The target is an Arf-GAP domain-containing protein from Filibacter tadaridae, and the sequence used here may be just one domain of it.

Target sequence: MVPISIEAFVNKHCKNNPGENPNQLRKNLKQVVKDKKNGETCHNCGQEIWAIGSAVAYQGCFSCLTGEADSSGDYEISEVCWS

The site is a patch of helices and loops, faced by an antibody Fv. Residues are numbered sequentially along each chain, not by an antibody numbering scheme.

Starting Fv: VH: EVQLQQSGPELVKPGASVKMSCKASGYTFTYYIMHWVKQKPGQGLEWIGYINLLFDRIKYNEKFKGKATLTSDKSSSTAYMELSSLTSEDSAVYYCARNDSLDYWGQGTLVTVSA VL: DIVMTQSPATLSVTPGDRVSLSCRASQSVDNYLHWYRQKSHESPRLLIKYASKLASGIPSRFSGSGSGSDFTLSINSVEPEDVGVYYCQNSYSSPRTFGSGTKLEIK

This is the structural model for those sequences.
Amino acid sequence: MVPISIEAFVNKHCKNNPGENPNQLRKNLKQVVKDKKNGETCHNCGQEIWAIGSAVAYQGCFSCLTGEADSSGDYEISEVCWS
Amino acid sequence: EVQLQQSGPELVKPGASVKMSCKASGYTFTYYIMHWVKQKPGQGLEWIGYINLLFDRIKYNEKFKGKATLTSDKSSSTAYMELSSLTSEDSAVYYCARNDSLDYWGQGTLVTVSA
Amino acid sequence: DIVMTQSPATLSVTPGDRVSLSCRASQSVDNYLHWYRQKSHESPRLLIKYASKLASGIPSRFSGSGSGSDFTLSINSVEPEDVGVYYCQNSYSSPRTFGSGTKLEIK
Repeated sequence: MVPISIEAFVNKHCKNNPGENPNQLRKNLKQVVKDKKNGETCHNCGQEIWAIGSAVAYQGCFSCLTGEADSSGDYEISEVCWS
Repeated sequence: EVQLQQSGPELVKPGASVKMSCKASGYTFTYYIMHWVKQKPGQGLEWIGYINLLFDRIKYNEKFKGKATLTSDKSSSTAYMELSSLTSEDSAVYYCARNDSLDYWGQGTLVTVSA
Repeated sequence: DIVMTQSPATLSVTPGDRVSLSCRASQSVDNYLHWYRQKSHESPRLLIKYASKLASGIPSRFSGSGSGSDFTLSINSVEPEDVGVYYCQNSYSSPRTFGSGTKLEIK
């Protein structure tokens, strides 16, 4: 996964989705980052949380939210994008 | 309860097109990917592709590119599949199925292509 | 494309038997392997997701094991309602592929 800051993602997402509330998205991202740091997992399969997808949908892993196993070209919040 | 309600059976002639629907209820439609699966009579299952409304992504099995077109209407929670240039090889039951693991399936739409 | 090979093609059993169904992938699919049962004239139903996780509402007599390329679905005491065709499916790579199925019958 490719790291991105919360603010960079909020700006990117809200440009593509003008009706979205950037303050609410920022709050969701901060909460999901905290949940991922605390060891919470995907509600569907128990794999590691994908913070970006979980902030815009349900608490899920990359594969459950996207249908793909390969995440190498996709973003994750830098604070929880560990290698 | 999660439900996927598919449109009724289709009897069509070779060379025509058909568009079928899959109406979702009991969950937030845009949170879950929607897949389409083909099953010819008495045969196994073949994956056609998916539409991911979370990131506006559509992926096709290469075998079905040019044959199948996947669309959706978020306001009606309905996914659609159109099959073009129909031949007898397209006679099958077509299922919609939700999520990465295909955890819920529609009842299927029977397409019969008859000369 | 990843080829999913299921064996046996048909399995005839007596109620109460323990059975095992095999699914082998032509390449590693990690744990991205799911099992379904299709009863006659019905849609497939998810039994096991991600190799070993029991799907919601599925009886505990069903279990899955394996990883990589070699997977097993087990039914520890077959019931008459378990008759049907069992499919495995790879979700590791595009295209997603199904095995050809194992038909489970009661003697």

At the outset, the heavy-chain loops cover target A57, Y58 and the stretch from S63 to E68, and reach out to W50 and D74. The light chain meets target N44, C45 and parts of the stretch from S63 to A69. All structures and effects on binding described here are computed, not measured. Each mutant is built from and compared with the reference, meaning the best design so far.

We begin with I to H at heavy-chain position 33, in CDR-H1, where the isoleucine rests against target T66. Bearing this substitution, the binder is predicted to bind much less strongly. The histidine touches target G67 instead, which suggests that a flat, polar ring is a poor replacement for a branched hydrocarbon beside the threonine.

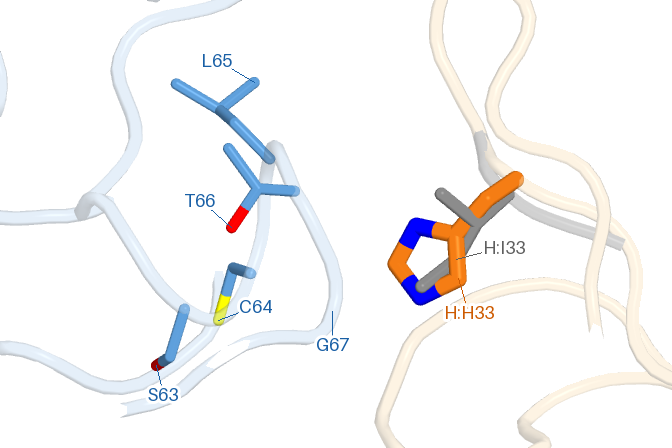
I to H at heavy-chain position 33 near target T66 and G67, with the old side chain in gray, the new one in orange and target residues in blue. Each close-up shows one of several predicted models, with close polar atoms joined by dashes; the text follows the consensus of the predictions, so the two can differ.

Next is R to Y at light-chain position 96, in CDR-L3, where the arginine hydrogen-bonds to the backbone of target G67. As a result of the substitution, predicted affinity is essentially neither gained nor lost, and the reference stays. The tyrosine keeps that bond and adds one to target E68, but heavy-chain contacts with target C64 and L65 lapse, perhaps offsetting the gain.

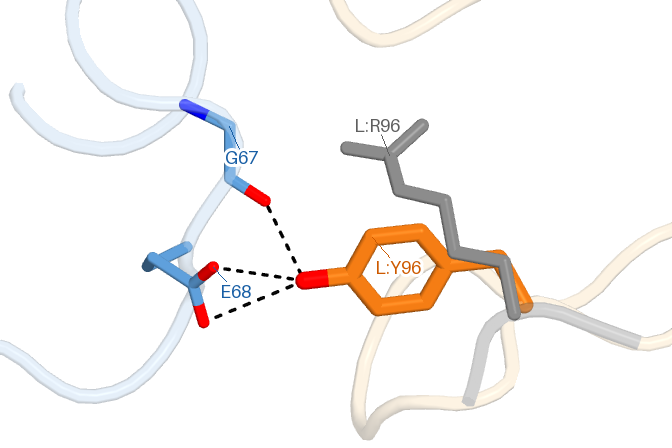
R to Y at light-chain position 96, with target G67 and E68.

K to G at heavy-chain position 59 replaces a CDR-H2 lysine that forms a salt bridge with target E68. In this mutant, modelled recognition of the target is poorer than in the reference. Glycine makes no lasting contact, so the likely cost is the missing positive partner for the glutamate.

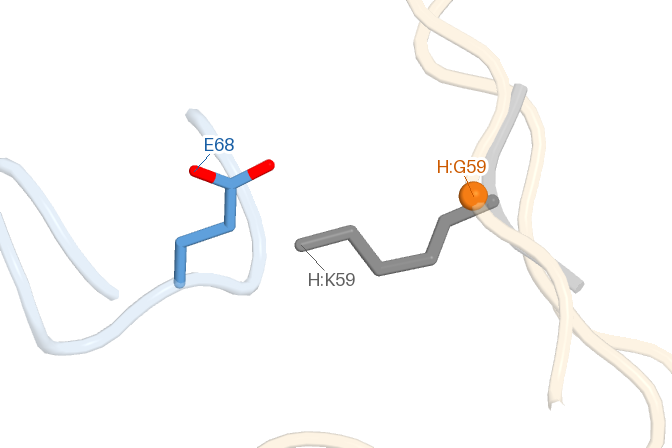
K to G at heavy-chain position 59, with target E68.

A combined heavy-chain mutant has Y to G at position 31, Y to N at 32, N to I at 99 and S to T at 101. Both tyrosines lie against target Y58, with Y31 also touching A57. N99 grazes target N44, Y58 and C64, and S101 grazes N44. Bearing these substitutions, the binder is expected to bind far less strongly. No reliable pose emerges. Stripping the aromatic cover from target Y58 may contribute, but the effects cannot be separated.

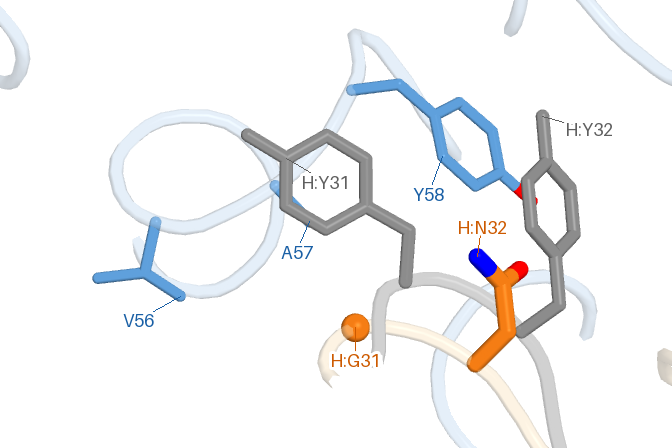
Y to G at heavy-chain position 31 and Y to N at 32, laid onto the reference pose beside target V56, A57 and Y58.

Another mutant combines heavy-chain Y to H at position 31, D to N at 100 and S to P at 101 with light-chain R to Y at 96. In that order, the old residues touch target A57 and Y58, lie against S63 and C64, graze N44, and bond to the G67 backbone. As a result of these substitutions, predicted affinity is gained, and this mutant becomes the reference.

Heavy-chain H31 keeps target A57, and P101 still only brushes N44. Heavy-chain N100 hydrogen-bonds to both the side chain and backbone of target S63, bonds through its own backbone to N44, and touches C64 and G67. Light-chain Y96 again bonds to target G67 and E68. New hydrogen bonds also join heavy-chain N99 to target Y58 and light-chain Y50 to target S63. An amide can donate hydrogen bonds where a carboxylate cannot, which makes N100 a plausible contributor, though this mutant does not isolate it.

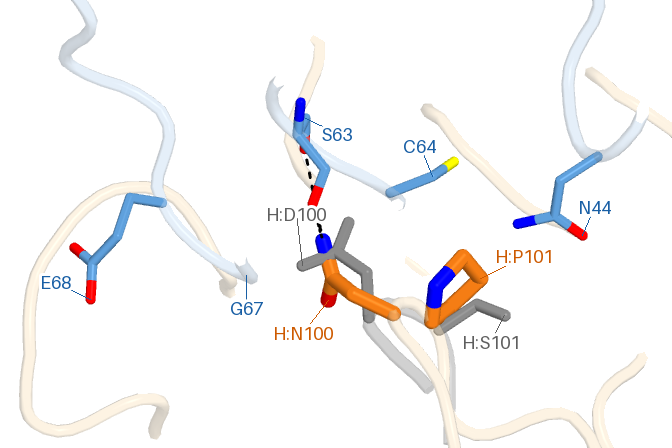
D to N at heavy-chain position 100 and S to P at 101, with target N44, S63, C64 and G67.

L to V at heavy-chain position 54 shortens a CDR-H2 side chain now lying against target V56 and A57. In this mutant, computed recognition is improved over the reference, and the valine is carried forward. It touches target A57, while heavy-chain K59 settles against target E68. A compact hydrophobic group may let the loop sit more comfortably, although the contacts alone do not explain the gain.

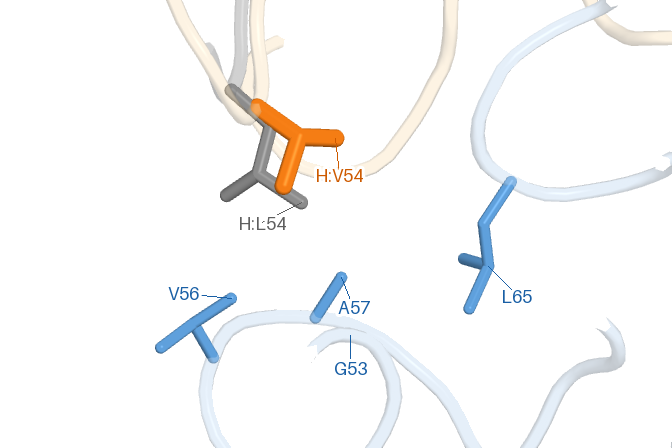
L to V at heavy-chain position 54, with target V56, A57 and L65.

Y to R at light-chain position 32 exchanges a CDR-L1 ring that leans on target S63 and A69. Bearing this substitution, the binder is predicted to bind much less strongly. The arginine hydrogen-bonds to target S63 but leaves A69, and heavy-chain N100 and N99 lose bonds to the target's S63 side chain and Y58. A flexible, charged group probably suits these small residues less than a broad ring does, and may disturb its neighbours' bonding.

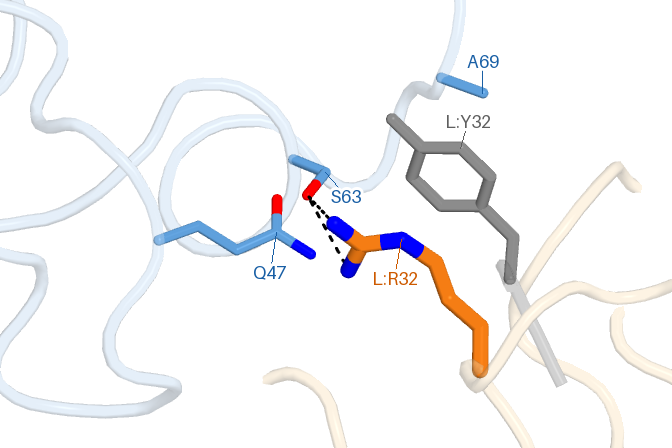
Y to R at light-chain position 32, with target Q47, S63 and A69.

I to S at heavy-chain position 33 revisits the isoleucine, which in this reference touches target L65 and T66. As a result of the substitution, much predicted affinity is lost. Serine makes no stable contact, and the fit around target S63 and C64 loosens. Together with the histidine result, this suggests that the position needs nonpolar bulk of the right shape.

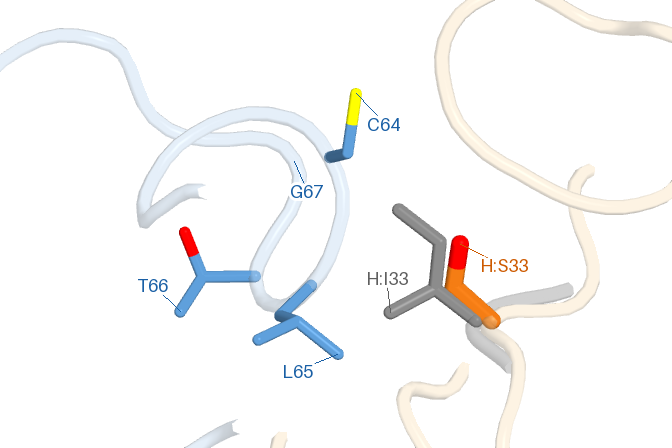
I to S at heavy-chain position 33, with target C64, L65, T66 and G67.

N to R at heavy-chain position 100 replaces the CDR-H3 amide that bonds to target S63 and N44 and touches C64 and G67. In this mutant, modelled recognition is poorer than in the reference. Arginine keeps the backbone bond to target N44 and lies against S63 and C64 without bonding to either, while heavy-chain Y50 lets go of target E68. The long side chain seems unable to reproduce the asparagine's close-range bonds.

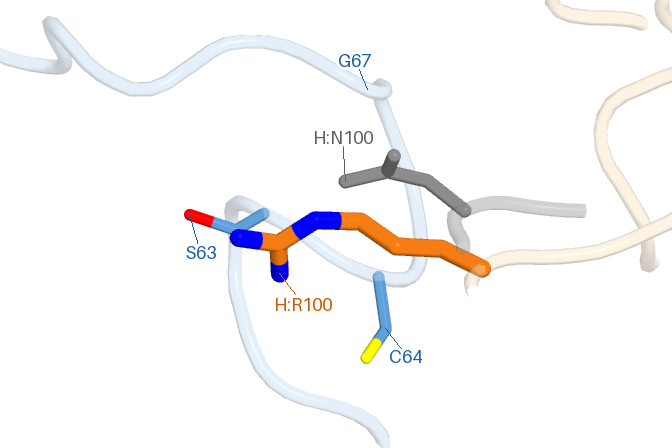
N to R at heavy-chain position 100, with target S63, C64 and G67.

The next mutant has heavy-chain Y to R at position 50, N to F at 52 and D to L at 103, plus light-chain Y to F at 32. Heavy-chain Y50 bonds to target T66 and E68, N52 bonds to the L65 backbone, and D103 grazes N44. The light-chain tyrosine covers target S63 and A69. Bearing these substitutions, the binder is expected to bind far less strongly.

The pose shifts. Heavy-chain R50 pairs with target E68, F52 meets W50 and D74, and L103 has no steady partner. Light-chain F32 adds target E68 to its contacts. The new salt bridge apparently cannot make up for the lost backbone bonds and the heavy chain's looser hold on target A57 and Y58.

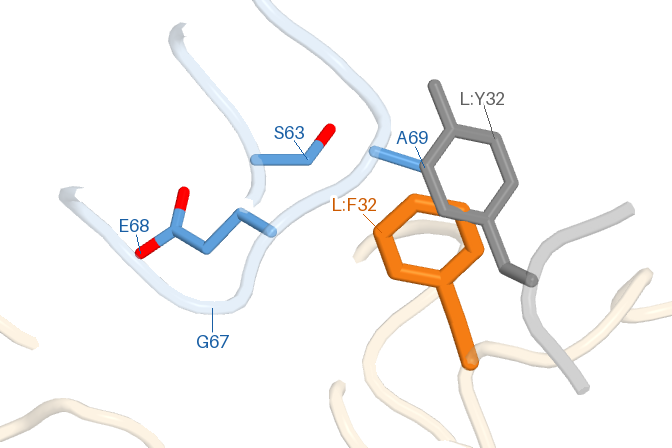
Y to F at light-chain position 32, with target S63, E68 and A69.

N to Q at heavy-chain position 52 lengthens the CDR-H2 amide that bonds to the backbone of target L65. As a result of the substitution, predicted affinity is gained, and the mutant becomes the reference. Glutamine bonds to the backbone of target T66 instead and also rests against that residue. The extra methylene probably adds close contact while the amide still satisfies the target's main chain.

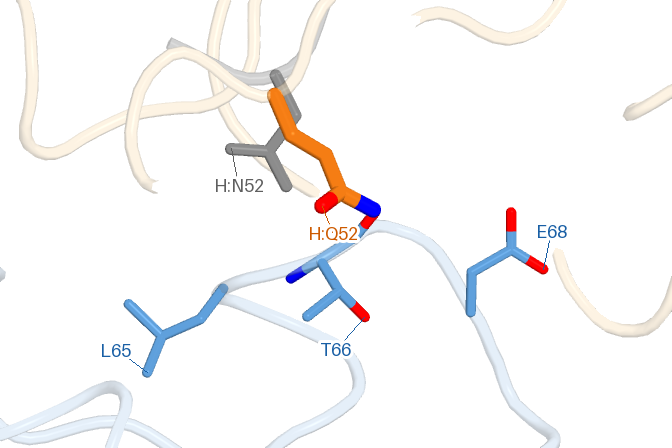
N to Q at heavy-chain position 52, with target L65, T66 and E68.

H to L at heavy-chain position 31 changes the ring that touches target A57. In this mutant, computed recognition is far poorer than in the reference. Leucine touches the same alanine and little else changes, so the contacts do not explain so large a drop.

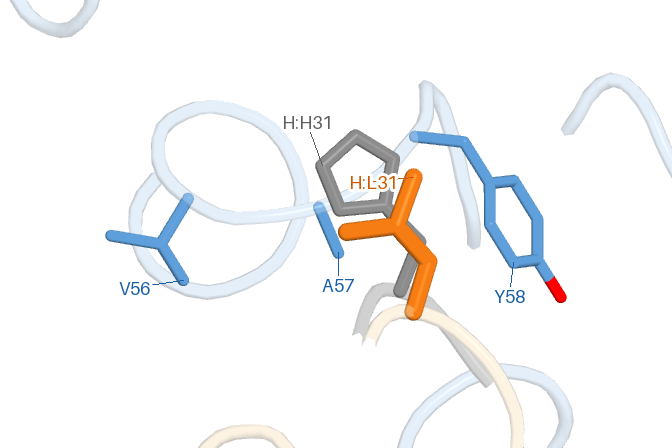
H to L at heavy-chain position 31, with target V56, A57 and Y58.

We now combine heavy-chain I to P at position 33, V to D at 54 and N to D at 99 with light-chain Y to S at 50. The old heavy-chain residues engage target T66, V56 and Y58, respectively. The light-chain tyrosine lies across target C45, S63 and C64, bonding to the latter two. Bearing these substitutions, the binder is predicted to bind much less strongly. Heavy-chain P33 moves to target L65, D99 only skims C64 and G67, and heavy-chain D54 and light-chain S50 lose touch. Removing a well-connected ring and placing a charge near nonpolar target V56 are both plausible causes.

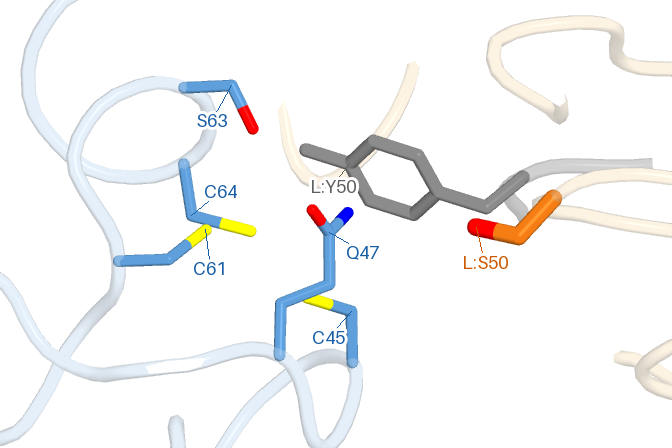
Y to S at light-chain position 50, with target C45, S63 and C64.

Another combination is heavy-chain Y to H at position 50, N to Q at 99 and N to A at 100, with light-chain Y to F at 92. The old residues bond to target E68, bond to Y58, bond to S63 and N44, and graze A69, respectively. As a result of these substitutions, much predicted affinity is lost. Heavy-chain Q99 keeps its bond, but H50 moves to target G67, A100 retains only the backbone bond to N44, and light-chain F92 has no stable contact. Light-chain Y96 also releases target E68. Thinner hydrogen bonding at target S63 and E68 is a likely explanation.

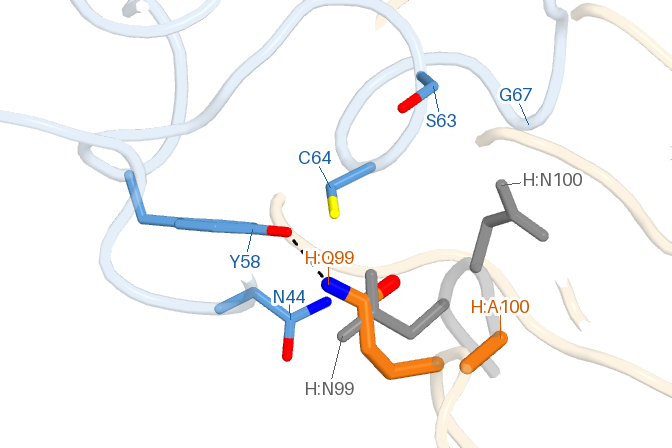
N to A at heavy-chain position 100 and N to Q at 99, with target N44, Y58 and S63.

Heavy-chain F to Y at position 55 and N to G at 100 come next, alongside light-chain K to M at 53 and Y to F at 92. Heavy-chain F55 sits against target W50 and V56, and N100 bonds to S63 and N44. Light-chain K53 touches target C45, and Y92 brushes A69. In this mutant, modelled recognition is far poorer than in the reference. The pose is too uncertain to read contacts from. Losing the amide or adding a hydroxyl to a hydrophobic patch could each matter.

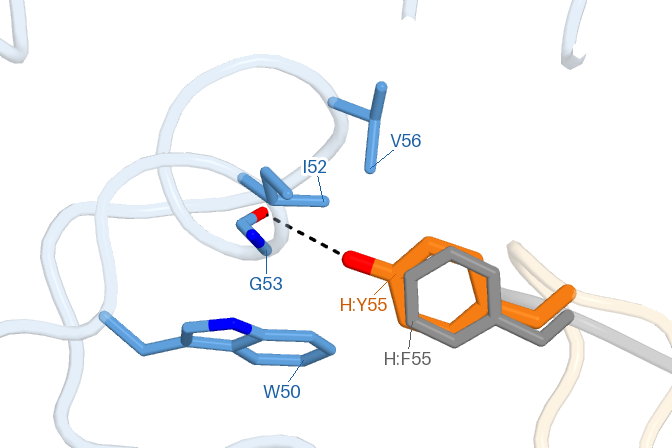
F to Y at heavy-chain position 55, with target W50, I52 and V56.

A further mutant has heavy-chain Q to V at position 52, F to L at 55 and R to K at 57, plus light-chain Y to F at 32. The old residues bond to target T66, cover W50 and V56, form a salt bridge with D74, and cover S63 and A69, respectively. Bearing these substitutions, the binder is expected to bind far less strongly. Heavy-chain V52 touches target T66 without bonding, L55 merely grazes it, and K57 switches to target E68. Light-chain F32 keeps only target S63. The shorter CDR-H2 side chains seem to give up the edge of the site at target W50 and D74.

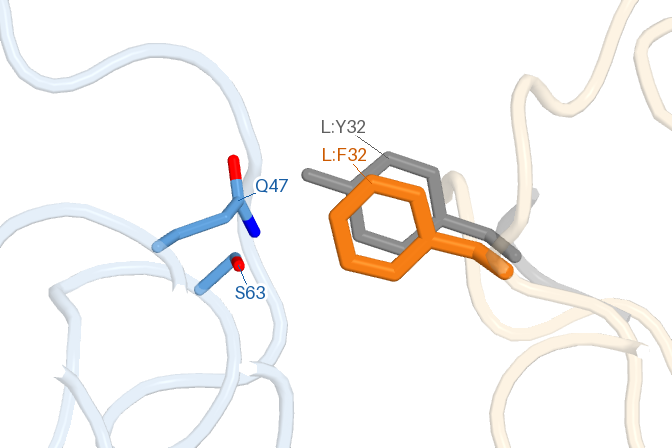
Y to F at light-chain position 32, with the reference laid onto the mutant's pose beside target Q47 and S63.

Now consider heavy-chain Y to R at position 50, F to P at 55 and N to I at 99, with light-chain K to L at 49. The heavy-chain residues bond to target E68, cover W50 and V56, and bond to Y58, respectively. The lysine, a framework residue, bonds to target N44. As a result of these substitutions, much predicted affinity is lost. No dependable pose is found, possibly because supports on several sides of the site change at once.

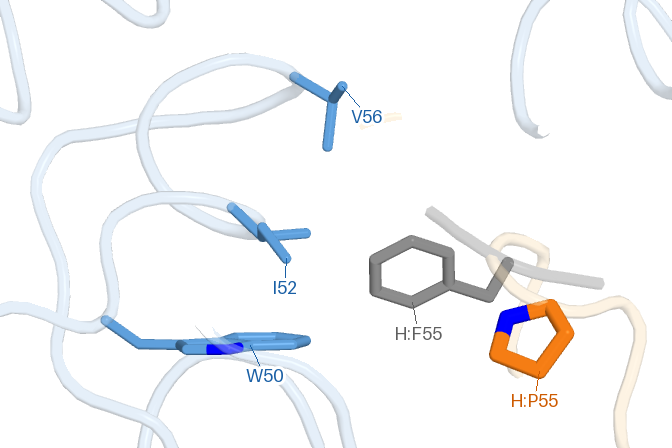
F to P at heavy-chain position 55, laid onto the reference pose beside target W50, I52 and V56.

The best design overall is therefore the reference established by N to Q at heavy-chain position 52. It also carries heavy-chain Y to H at 31, L to V at 54, D to N at 100 and S to P at 101, and light-chain R to Y at 96. It is predicted to bind far better than the starting Fv, and its interface is modelled with confidence.

Final Fv: VH: EVQLQQSGPELVKPGASVKMSCKASGYTFTHYIMHWVKQKPGQGLEWIGYIQLVFDRIKYNEKFKGKATLTSDKSSSTAYMELSSLTSEDSAVYYCARNNPLDYWGQGTLVTVSA VL: DIVMTQSPATLSVTPGDRVSLSCRASQSVDNYLHWYRQKSHESPRLLIKYASKLASGIPSRFSGSGSGSDFTLSINSVEPEDVGVYYCQNSYSSPYTFGSGTKLEIK

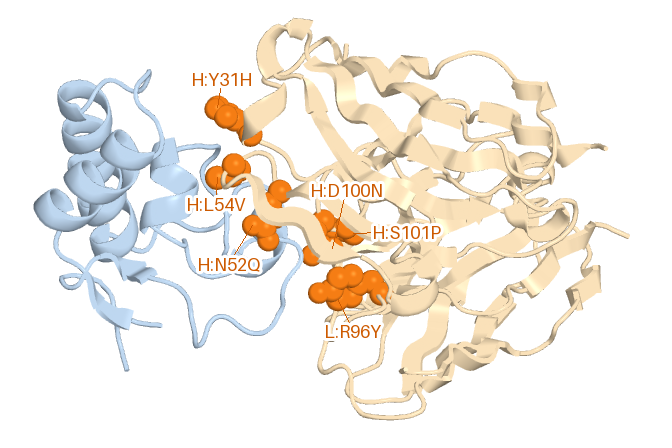
The whole final complex, with the target in pale blue, the binder in pale orange and side chains that differ from the start as orange spheres.

The predictions favor a binder that grips the target's stretch from S63 to E68 with well-fitted hydrogen bonds and close nonpolar contact. On the heavy chain, this means isoleucine at 33 and glutamine at 52 against target T66, asparagine at 100 for target S63, and a positive lysine at 59 for target E68. They also favor histidine over leucine at heavy-chain 31, a compact valine at heavy-chain 54 near target V56 and A57, and tyrosine at light-chain 32 over target S63 and A69. At light-chain 96, tyrosine and arginine fare about equally.

Other supports changed only in combination, so the case for keeping them is less direct. They include heavy-chain Y32 and N99 at target Y58, Y50 at target E68, F55 at target W50 and V56, and R57 at target D74, along with light-chain K49 at target N44 and Y50 across target C45, S63 and C64. The predictions argue against polar replacements at heavy-chain 33, arginine at heavy-chain 100 or light-chain 32, removing the lysine at heavy-chain 59, and giving up several of these supports at once.